The target is a cytochrome c from Cellvibrionales. Its binding site is a largely helical surface, where a hydrophobic patch is bordered by charged side chains and loops.

Target sequence: MKKLTLTSALSGLIWLSLPSMAHIEQSEPFQSLRQSYFALLGMTFAPMGDMVKGKIEWDNGRFNSWANDLQNVAQVGVERGFAPGSEQGTTRAKPEIWSNMADFQSKLEDFRSAAAKLAEISAQGDSVASREQFIATGGTCKACHDEYKSKDYLY

Starting binder sequence: SMSEAEQKEFLISVARFYLYLMLGVDDGDDDFEEYEDDEPEVRLSKRRIRQLRSGEMSIAEYQAEMNMIMFNW

Predicted structure:
């Protein structure tokens, strides 16, 4: 009967989604937050890097606009994406993050501080100081990546 | 809307940033040639950029793989 078939299909979808989807849904929103945060950082930083390397012409106003965007993204509470239980799944985030959260948090704060300084310096229109602070800000990104990002790039 | 060439240049800009700041690689002549002593992630990133430029990889294929490599925290 068609009613039994619809009931079985709905029950099957519910069963397939609850056990697997509970793990995927529980970790997926957290990992989605992490992925979105770091992608947005990379995409905000990239044009500034091109200016610093001379790939595009230096423009103080445009550099400052991007530095302000970076500061705004940096302030997003990505720590919520590293909630307990979110270390599961396919991720380059090392499990040491969850056992060394105070140090991981400290590195995030170093980055946020450097990004805020970059926005402040770039607003003054001093291209030399802006380049120097951009490199220092990149150093805070690398410091965290070197310790907490797996070298196994997963594909 | 961005042209295909502009989309590729943006994606290459992101990969250049990643190579430079995260992997410690400065490709000054922007040709992304592989060297014998490149770490595996560096070698792969350079190869994917060249494949994007040549059209061997589509924008969609490139993004799907490289976003997982660069940003899968």
């Amino acid at each position: 009967m068609k009613k039994l078939t619809l009931t079985s299909a709905l029950s099957g979808l519910i069963w397939l989604s609850l056990p697997s989807m509970a793990h995927i849904e529980q970790s997926e929103p957290f990992q989605s937050l992490r992925q979105s945060y770091f992608a947005l950082l990379g995409m905000t930083f990239a044009p500034m890097g091109d200016m610093v390397k001379g790939k595009i012409e230096w423009d103080n106003g445009r550099f400052n606009s991007w530095a302000n965007d970076l500061q705004n993204v940096a302030q997003v509470g990505v720590e919520r994406g590293f909630a307990p239980g979110s270390e599961q799944g396919t991720t380059r985030a090392k499990p040491e993050i969850w056992s060394n959260m105070a140090d991981f948090q400290s590195k995030l704060e170093d980055f946020r501080s450097a990004a805020a300084k970059l926005a402040e310096i770039s607003a003054q229109g001093d291209s030399v100081a802006s380049r120097e602070q951009f490199i220092a800000t990149g150093g805070t990104c690398k410091a965290c990546h070197d310790e907490y990002k797996s070298k196994d790039y997963l594909y | 809307s961005m042209s295909e060439a502009e989309q590729k240049e943006f994606l290459i800009s992101v990969a250049r940033f990643y190579l430079y700041l995260m992997l410690g690689v400065d490709d000054g002549d922007d040709d992304f040639e592989e060297y014998e002593d490149d770490e595996p992630e560096v070698r792969l990133s350079k190869r994917r950029i060249r494949q994007l430029r040549s059209g061997e990889m589509s924008i969609a294929e490139y993004q799907a793989e490289m976003n997982m490599i660069m940003f899968n925290w």

The 73-residue minibinder lays its first helix across target Met43, Phe45 and Ala46, and its C-terminal tail between target Phe38 and the loop around Arg92. All structures and binding outcomes here are computed, not measured. Each mutant is compared with the parent sequence, meaning the best design so far.

## Mutant 1: M68Y

With M68Y, the predicted grip on the target neither tightens nor loosens appreciably. Met68, in the binder's third helix, only grazes target Arg92, whereas the tyrosine rests against target Tyr155. Binder Tyr20 meanwhile loses contact with target Lys53. The new aromatic pairing brings no net benefit and is not kept.

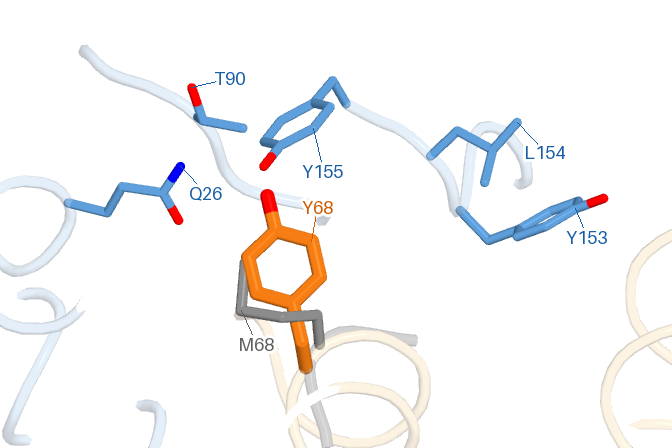
M68Y near target Tyr153, Leu154 and Tyr155, with the old side chain gray, the new one orange and target residues blue. Here and below, any dashes link polar atoms that lie close in one sampled model; some don't hold up in repeat predictions, and the text doesn't count them.

## Mutant 2: Y20K/L21I/L44F/F71L

For Y20K/L21I/L44F/F71L, predicted binding deteriorates sharply. In the parent sequence, binder Tyr20 meets target Lys53, while binder Leu21, Leu44 and Phe71 cover hydrophobic surfaces including target Phe45, Tyr153 and Phe38, respectively. Placing lysine beside lysine while reshaping those contacts may be too disruptive, but the mutant has no reliable modelled position, so the cause stays open.

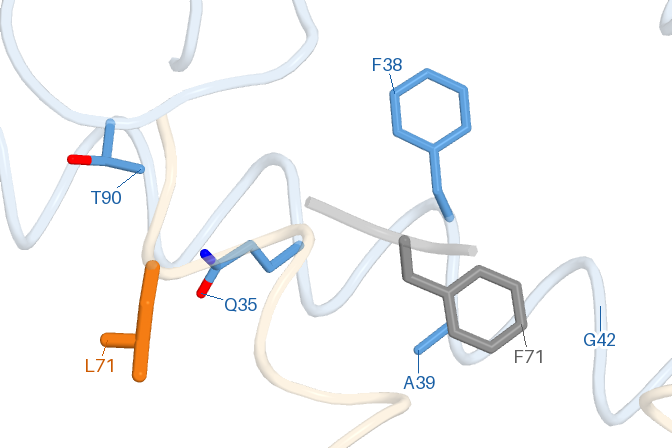
F71L, with the mutant laid onto the parent's pose, near target Phe38, Ala39 and Gly42.

## Mutant 3: S13K/R16M/M22N/N72Y

The computed verdict on S13K/R16M/M22N/N72Y is strongly detrimental. In the binder's first helix, Lys13 turns a hydrogen bond to target Asp50 into a salt bridge, but Met16 gives up arginine's bridge to that residue. Binder Asn22 hydrogen-bonds to target His145 while leaving Cys141. In the tail, Tyr72 keeps the backbone pairing with target Arg92 but loses asparagine's hydrogen bonds to target Gln31, Gln35 and Thr90. Any of these losses could contribute.

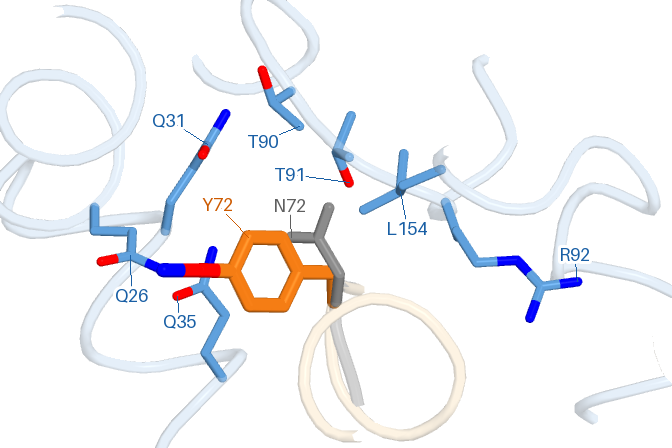
N72Y among target Gln31, Gln35, Thr90, Arg92 and Leu154.

## Mutant 4: V14L/Y18W/D26W/N72D

After V14L/Y18W/D26W/N72D, the binder is predicted to bind much more loosely and cannot be placed with confidence. The parent's Val14 fits against target Met43 and Ala46, its Tyr18 hydrogen-bonds to target Arg92 and Lys149, and its Asp26 pairs with target Lys53. Larger side chains may crowd these spots or remove polar partners, and aspartate at binder position 72 lacks asparagine's side-chain donor. These effects cannot be separated.

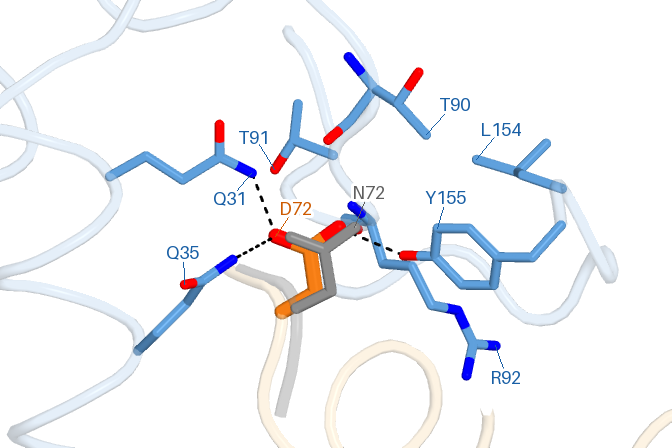
N72D near target Gln31, Gln35, Thr90 and Arg92.

## Mutant 5: Y20E

Predicted affinity after Y20E stands about level with that of the parent sequence, which is retained. The first-helix tyrosine leans on target Lys53, and glutamate forms a salt bridge there instead. However, binder Asp26 loses its own bridge to that lysine, and binder Leu21 leaves target Phe134. The new ion pair seems simply to replace an existing one.

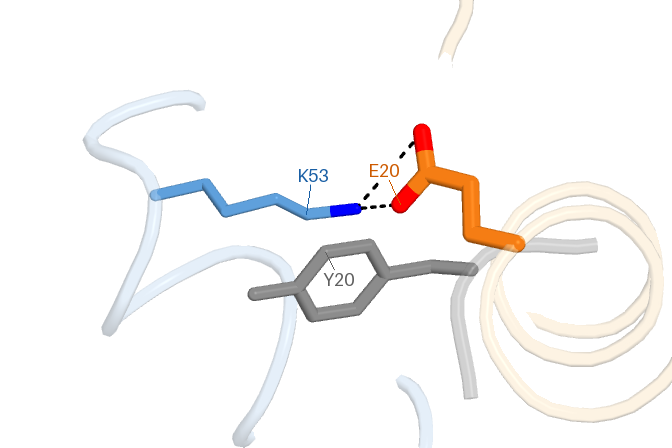
Y20E beside target Lys53.

## Mutant 6: F17G/E41D/M68E/N72D

The modelled grip of F17G/E41D/M68E/N72D loosens greatly. Binder Phe17 covers target Gly42, Phe45 and Ala46, whereas glycine makes no lasting contact and generally destabilizes helices. The new acidic residues all engage: binder Asp41 keeps the salt bridge to target Arg92, binder Glu68 reaches target Tyr155, and binder Asp72 still hydrogen-bonds to target Gln31 and Gln35. The missing ring is therefore a plausible cause, though it is not tested alone.

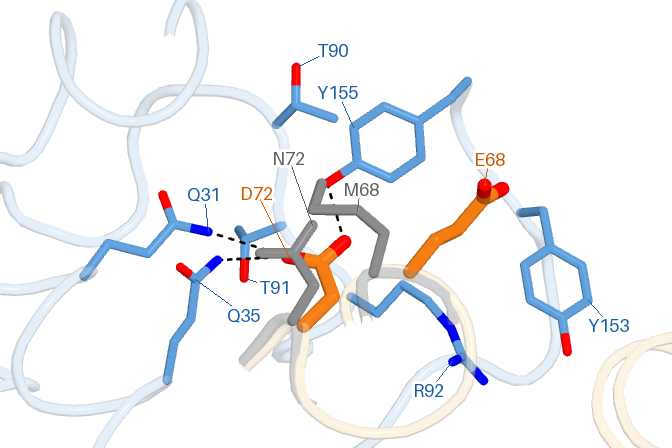
N72D and M68E near target Gln31, Gln35, Arg92 and Tyr155.

## Mutant 7: G28P

With G28P, predicted binding persists essentially unchanged, and the proline is not adopted. Gly28, in a binder loop, only brushes target Lys55, and proline has no stable partner. Binder Asp30 gains a salt bridge to that lysine as binder Leu21 loses target Phe134. This peripheral position appears to tolerate a more rigid residue.

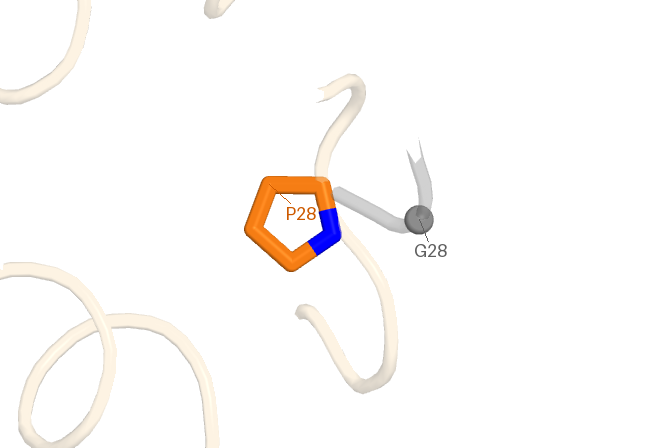
G28P, with the old binder laid onto the new pose and no target residue close enough to draw.

## Mutant 8: F17L/Y20R/D27V/F71L

F17L/Y20R/D27V/F71L is computed to be highly detrimental, yielding no dependable complex. The leucines replace binder rings that lie against target Phe45 and Phe38, and binder Arg20 would bring positive charge near target Lys53. Binder Asp27 has no steady contact to lose. Reduced packing and repulsion are reasonable suspects, but neither is established.

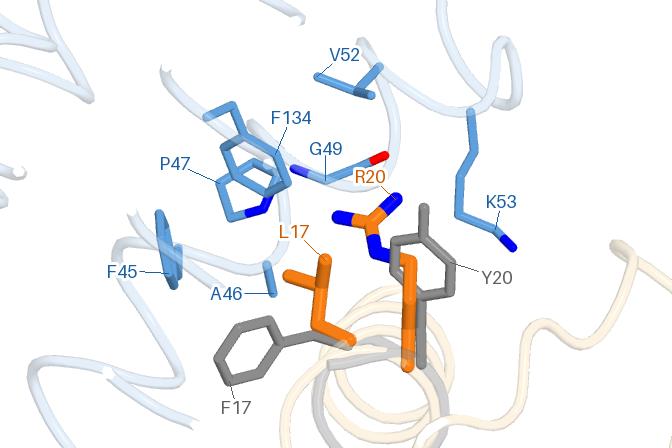
F17L and Y20R, with the mutant laid onto the parent's pose, near target Phe45, Ala46 and Lys53.

## Mutant 9: F71L

After F71L alone, the binder is expected to bind more loosely. Phe71 in its tail spans target Phe38, Ala39 and Gly42, and leucine no longer reaches the glycine. Binder Val14 also loses target Met43, and binder Asn72 loses its hydrogen bond to the backbone of target Thr90, although binder Trp73 gains packing against target Arg34. The broad, flat ring may help seat neighbouring parts of the interface.

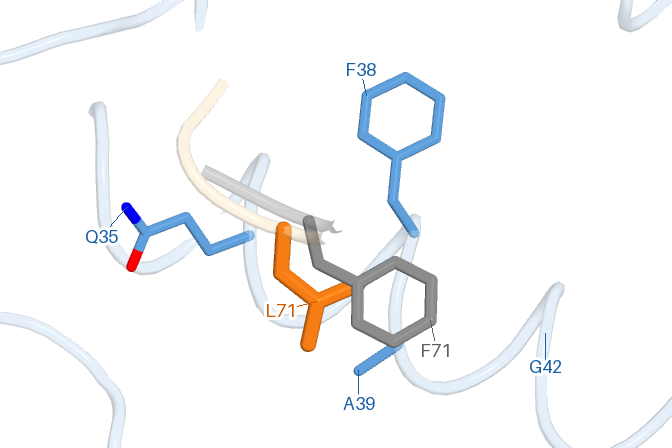
F71L against target Phe38, Ala39 and Gly42.

## Mutant 10: M22L

Predicted affinity after M22L stands above that of the parent sequence, so this mutant becomes the new parent. Both side chains reach from the first helix to target Cys141 and His145. Leucine is less flexible and may fill this space at a lower entropic cost. Elsewhere, binder Asp27 and Asp30 gain salt bridges to target Lys53 and Lys55, respectively, and the charge of binder Arg16 no longer sits close to the latter. Binder Tyr20 and Leu21 lose some packing. The benefit could thus be local or indirect.

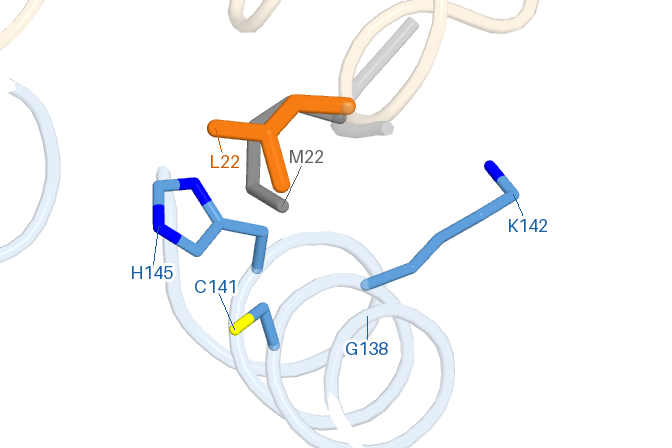
M22L beside target Gly138, Cys141, Lys142 and His145.

## Mutant 11: L44V

With L44V, the predicted grip is about as firm as before, and the parent sequence stays. Leucine and valine both contact target Tyr153 from the binder's second helix, suggesting that a shorter hydrophobic side chain suffices here.

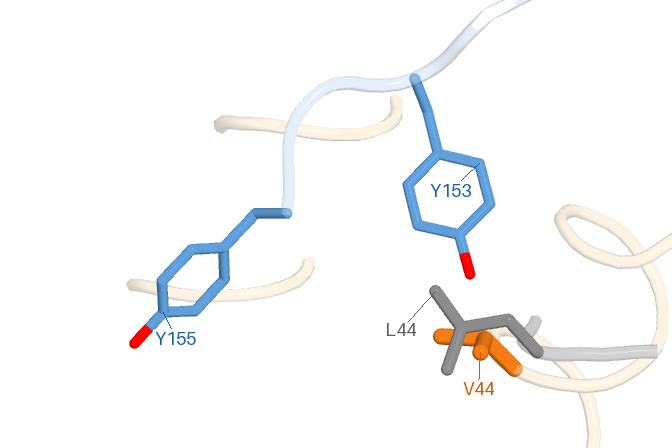
L44V near target Tyr153 and Tyr155.

## Mutant 12: F71V

For F71V, modelled binding deteriorates severely, and no trustworthy arrangement emerges. Short, branched valine probably cannot reach from the tail across target Phe38, Ala39 and Gly42 as phenylalanine does. As with leucine, hydrophobicity alone seems insufficient.

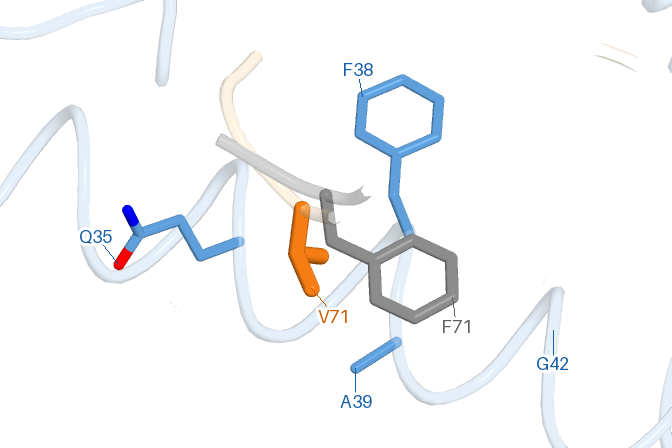
F71V near target Gln35, Phe38, Ala39 and Gly42.

## Mutant 13: F71L

The computed verdict on F71L, now in the parent sequence carrying Leu22, is strongly detrimental. Again, leucine misses target Gly42, binder Val14 loses target Met43, and binder Asn72 loses target Thr90. The salt bridge from binder Asp27 to target Lys53 also disappears, which may contribute to the larger penalty in this background.

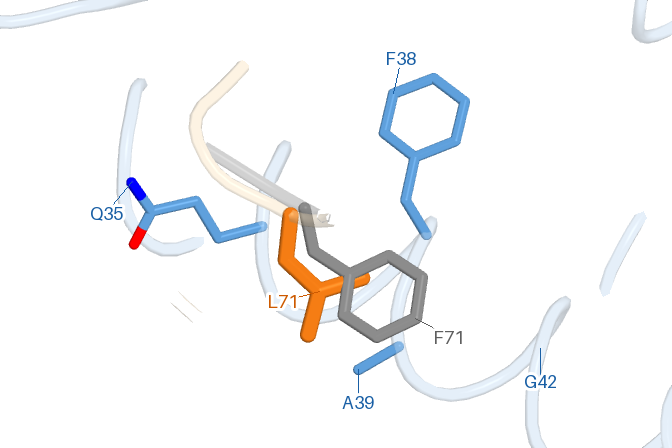
F71L beside target Gln35, Phe38, Ala39 and Gly42.

## Mutant 14: W73N

After W73N, the binder is predicted to bind far more loosely, with no well-defined placement. Its terminal tryptophan nestles among target Phe38, Ala93, Ile97, His145, Tyr148 and Lys149, while its backbone hydrogen-bonds to target Arg34 and Thr91. Small, polar asparagine would leave much of that pocket empty, presumably removing an anchor.

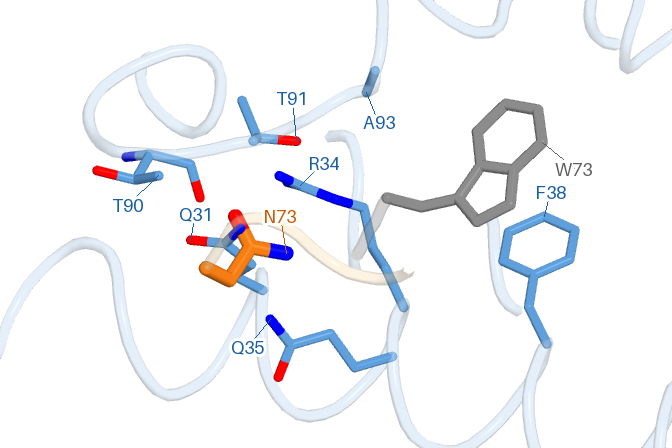
W73N, with the mutant laid onto the parent's pose, near target Arg34, Phe38, Thr91 and Ala93.

## Mutant 15: L21F/D31N/L44V/Y62F

Computed affinity after L21F/D31N/L44V/Y62F stands above that of the parent sequence, and all four substitutions are carried forward. In the first helix, Leu21 touches target Phe45 and Gly138, whereas Phe21 lies against target Gly49, Lys53 and Phe134. A ring suits this mix of exposed backbone, lysine methylenes and aromatic surface.

Binder positions 31 and 62 make no steady contact before or after, and binder Val44 now leaves target Tyr153. Binder Phe17 and Asp27 also lose target Gly42 and Lys53, respectively. Since L44V alone changes little, L21F is the likeliest contributor, but no mutant isolates it.

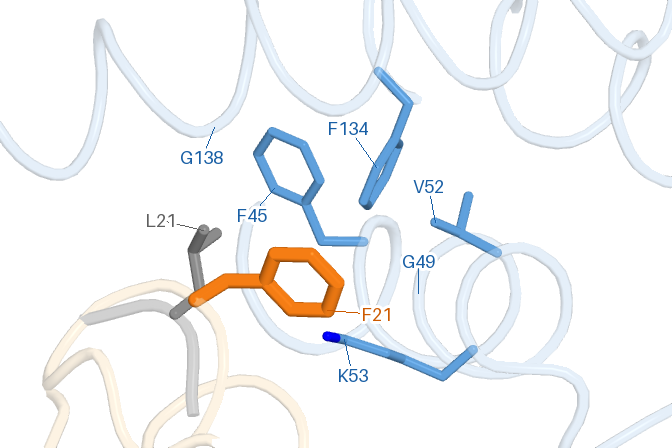
L21F among target Phe45, Gly49, Lys53 and Phe134.

## Mutant 16: F10I

The predicted grip of F10I neither tightens nor loosens noticeably, so the parent sequence is kept. Isoleucine preserves the first helix's contact with target Met43, which apparently needs no aromatic partner. Target Gly42 exchanges binder Phe71 for binder Val14, a hint that the value of Phe71 goes beyond touching that glycine.

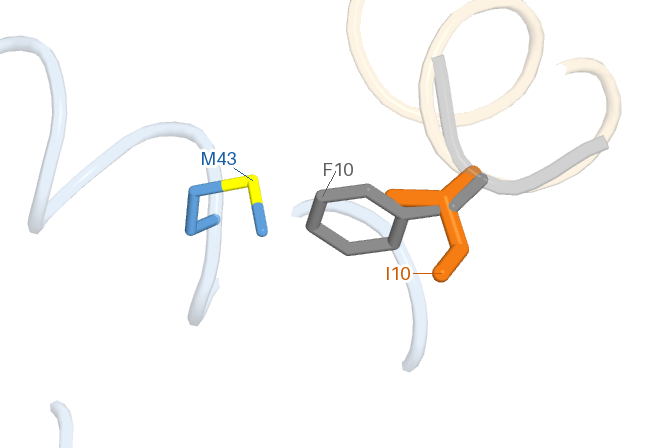
F10I beside target Met43.

## Mutant 17: R16Y/F17V/Y18A/V44I

With R16Y/F17V/Y18A/V44I, predicted binding deteriorates. Binder Tyr16 rests on target Lys53 and Lys55 but forfeits the salt bridge to Asp50, and binder Ala18 cannot make tyrosine's hydrogen bonds to target Arg92 and Lys149. Binder Val17 still touches target Phe45 and Ala46, adding Gly49, while binder Ile44 regains target Tyr153. The extra packing may fail to repay the lost polar bonds, though no single substitution can be blamed.

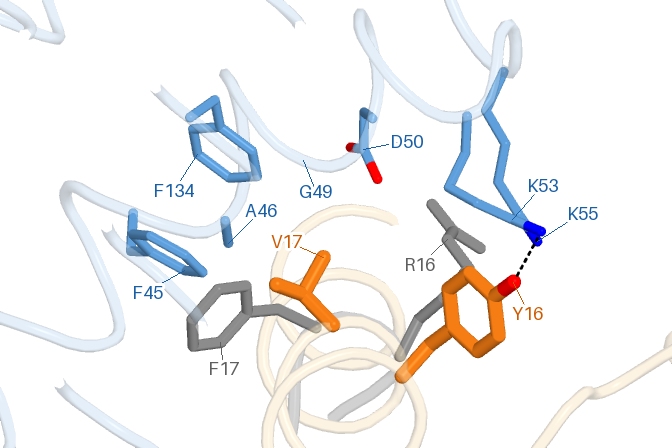
F17V and R16Y near target Phe45, Ala46, Asp50, Lys53 and Lys55.

## The resulting design

The best design is mutant 15, which carries L21F/M22L/D31N/L44V/Y62F relative to the starting binder and is predicted to bind far better, with a confidently modelled interface.

Final sequence: SMSEAEQKEFLISVARFYLYFLLGVDDGDDNFEEYEDDEPEVRVSKRRIRQLRSGEMSIAEFQAEMNMIMFNW

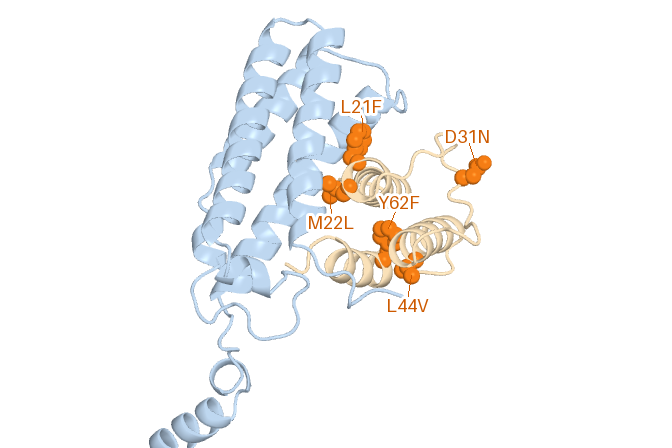
The whole final complex, with the target pale blue, the binder pale orange and side chains that differ from the start as orange spheres.

The predictions favor an aromatic tail on the binder, with Phe71 across target Phe38, Ala39 and Gly42, and Trp73 in the adjoining pocket. Single substitutions support both choices, as they do Leu22 against target Cys141 and His145. Less directly, combined substitutions point to binder Phe17 over target Phe45 and Ala46, and binder Phe21 beside target Phe134.

Around this core, the favored design keeps matched polar partners, though none is substituted alone: binder Ser13 and Arg16 for target Asp50, binder Tyr18 and Glu41 for target Arg92, binder Asn72 for target Gln31 and Gln35, and an acidic binder loop near target Lys53 and Lys55. Binder positions 10, 20, 28, 44 and 68 tolerate the single substitutions tried. The predictions argue most clearly against shrinking the tail's aromatic residues and, more tentatively, against removing the ring at binder position 17, placing positive charge at binder position 20, or trading established polar bonds for extra packing.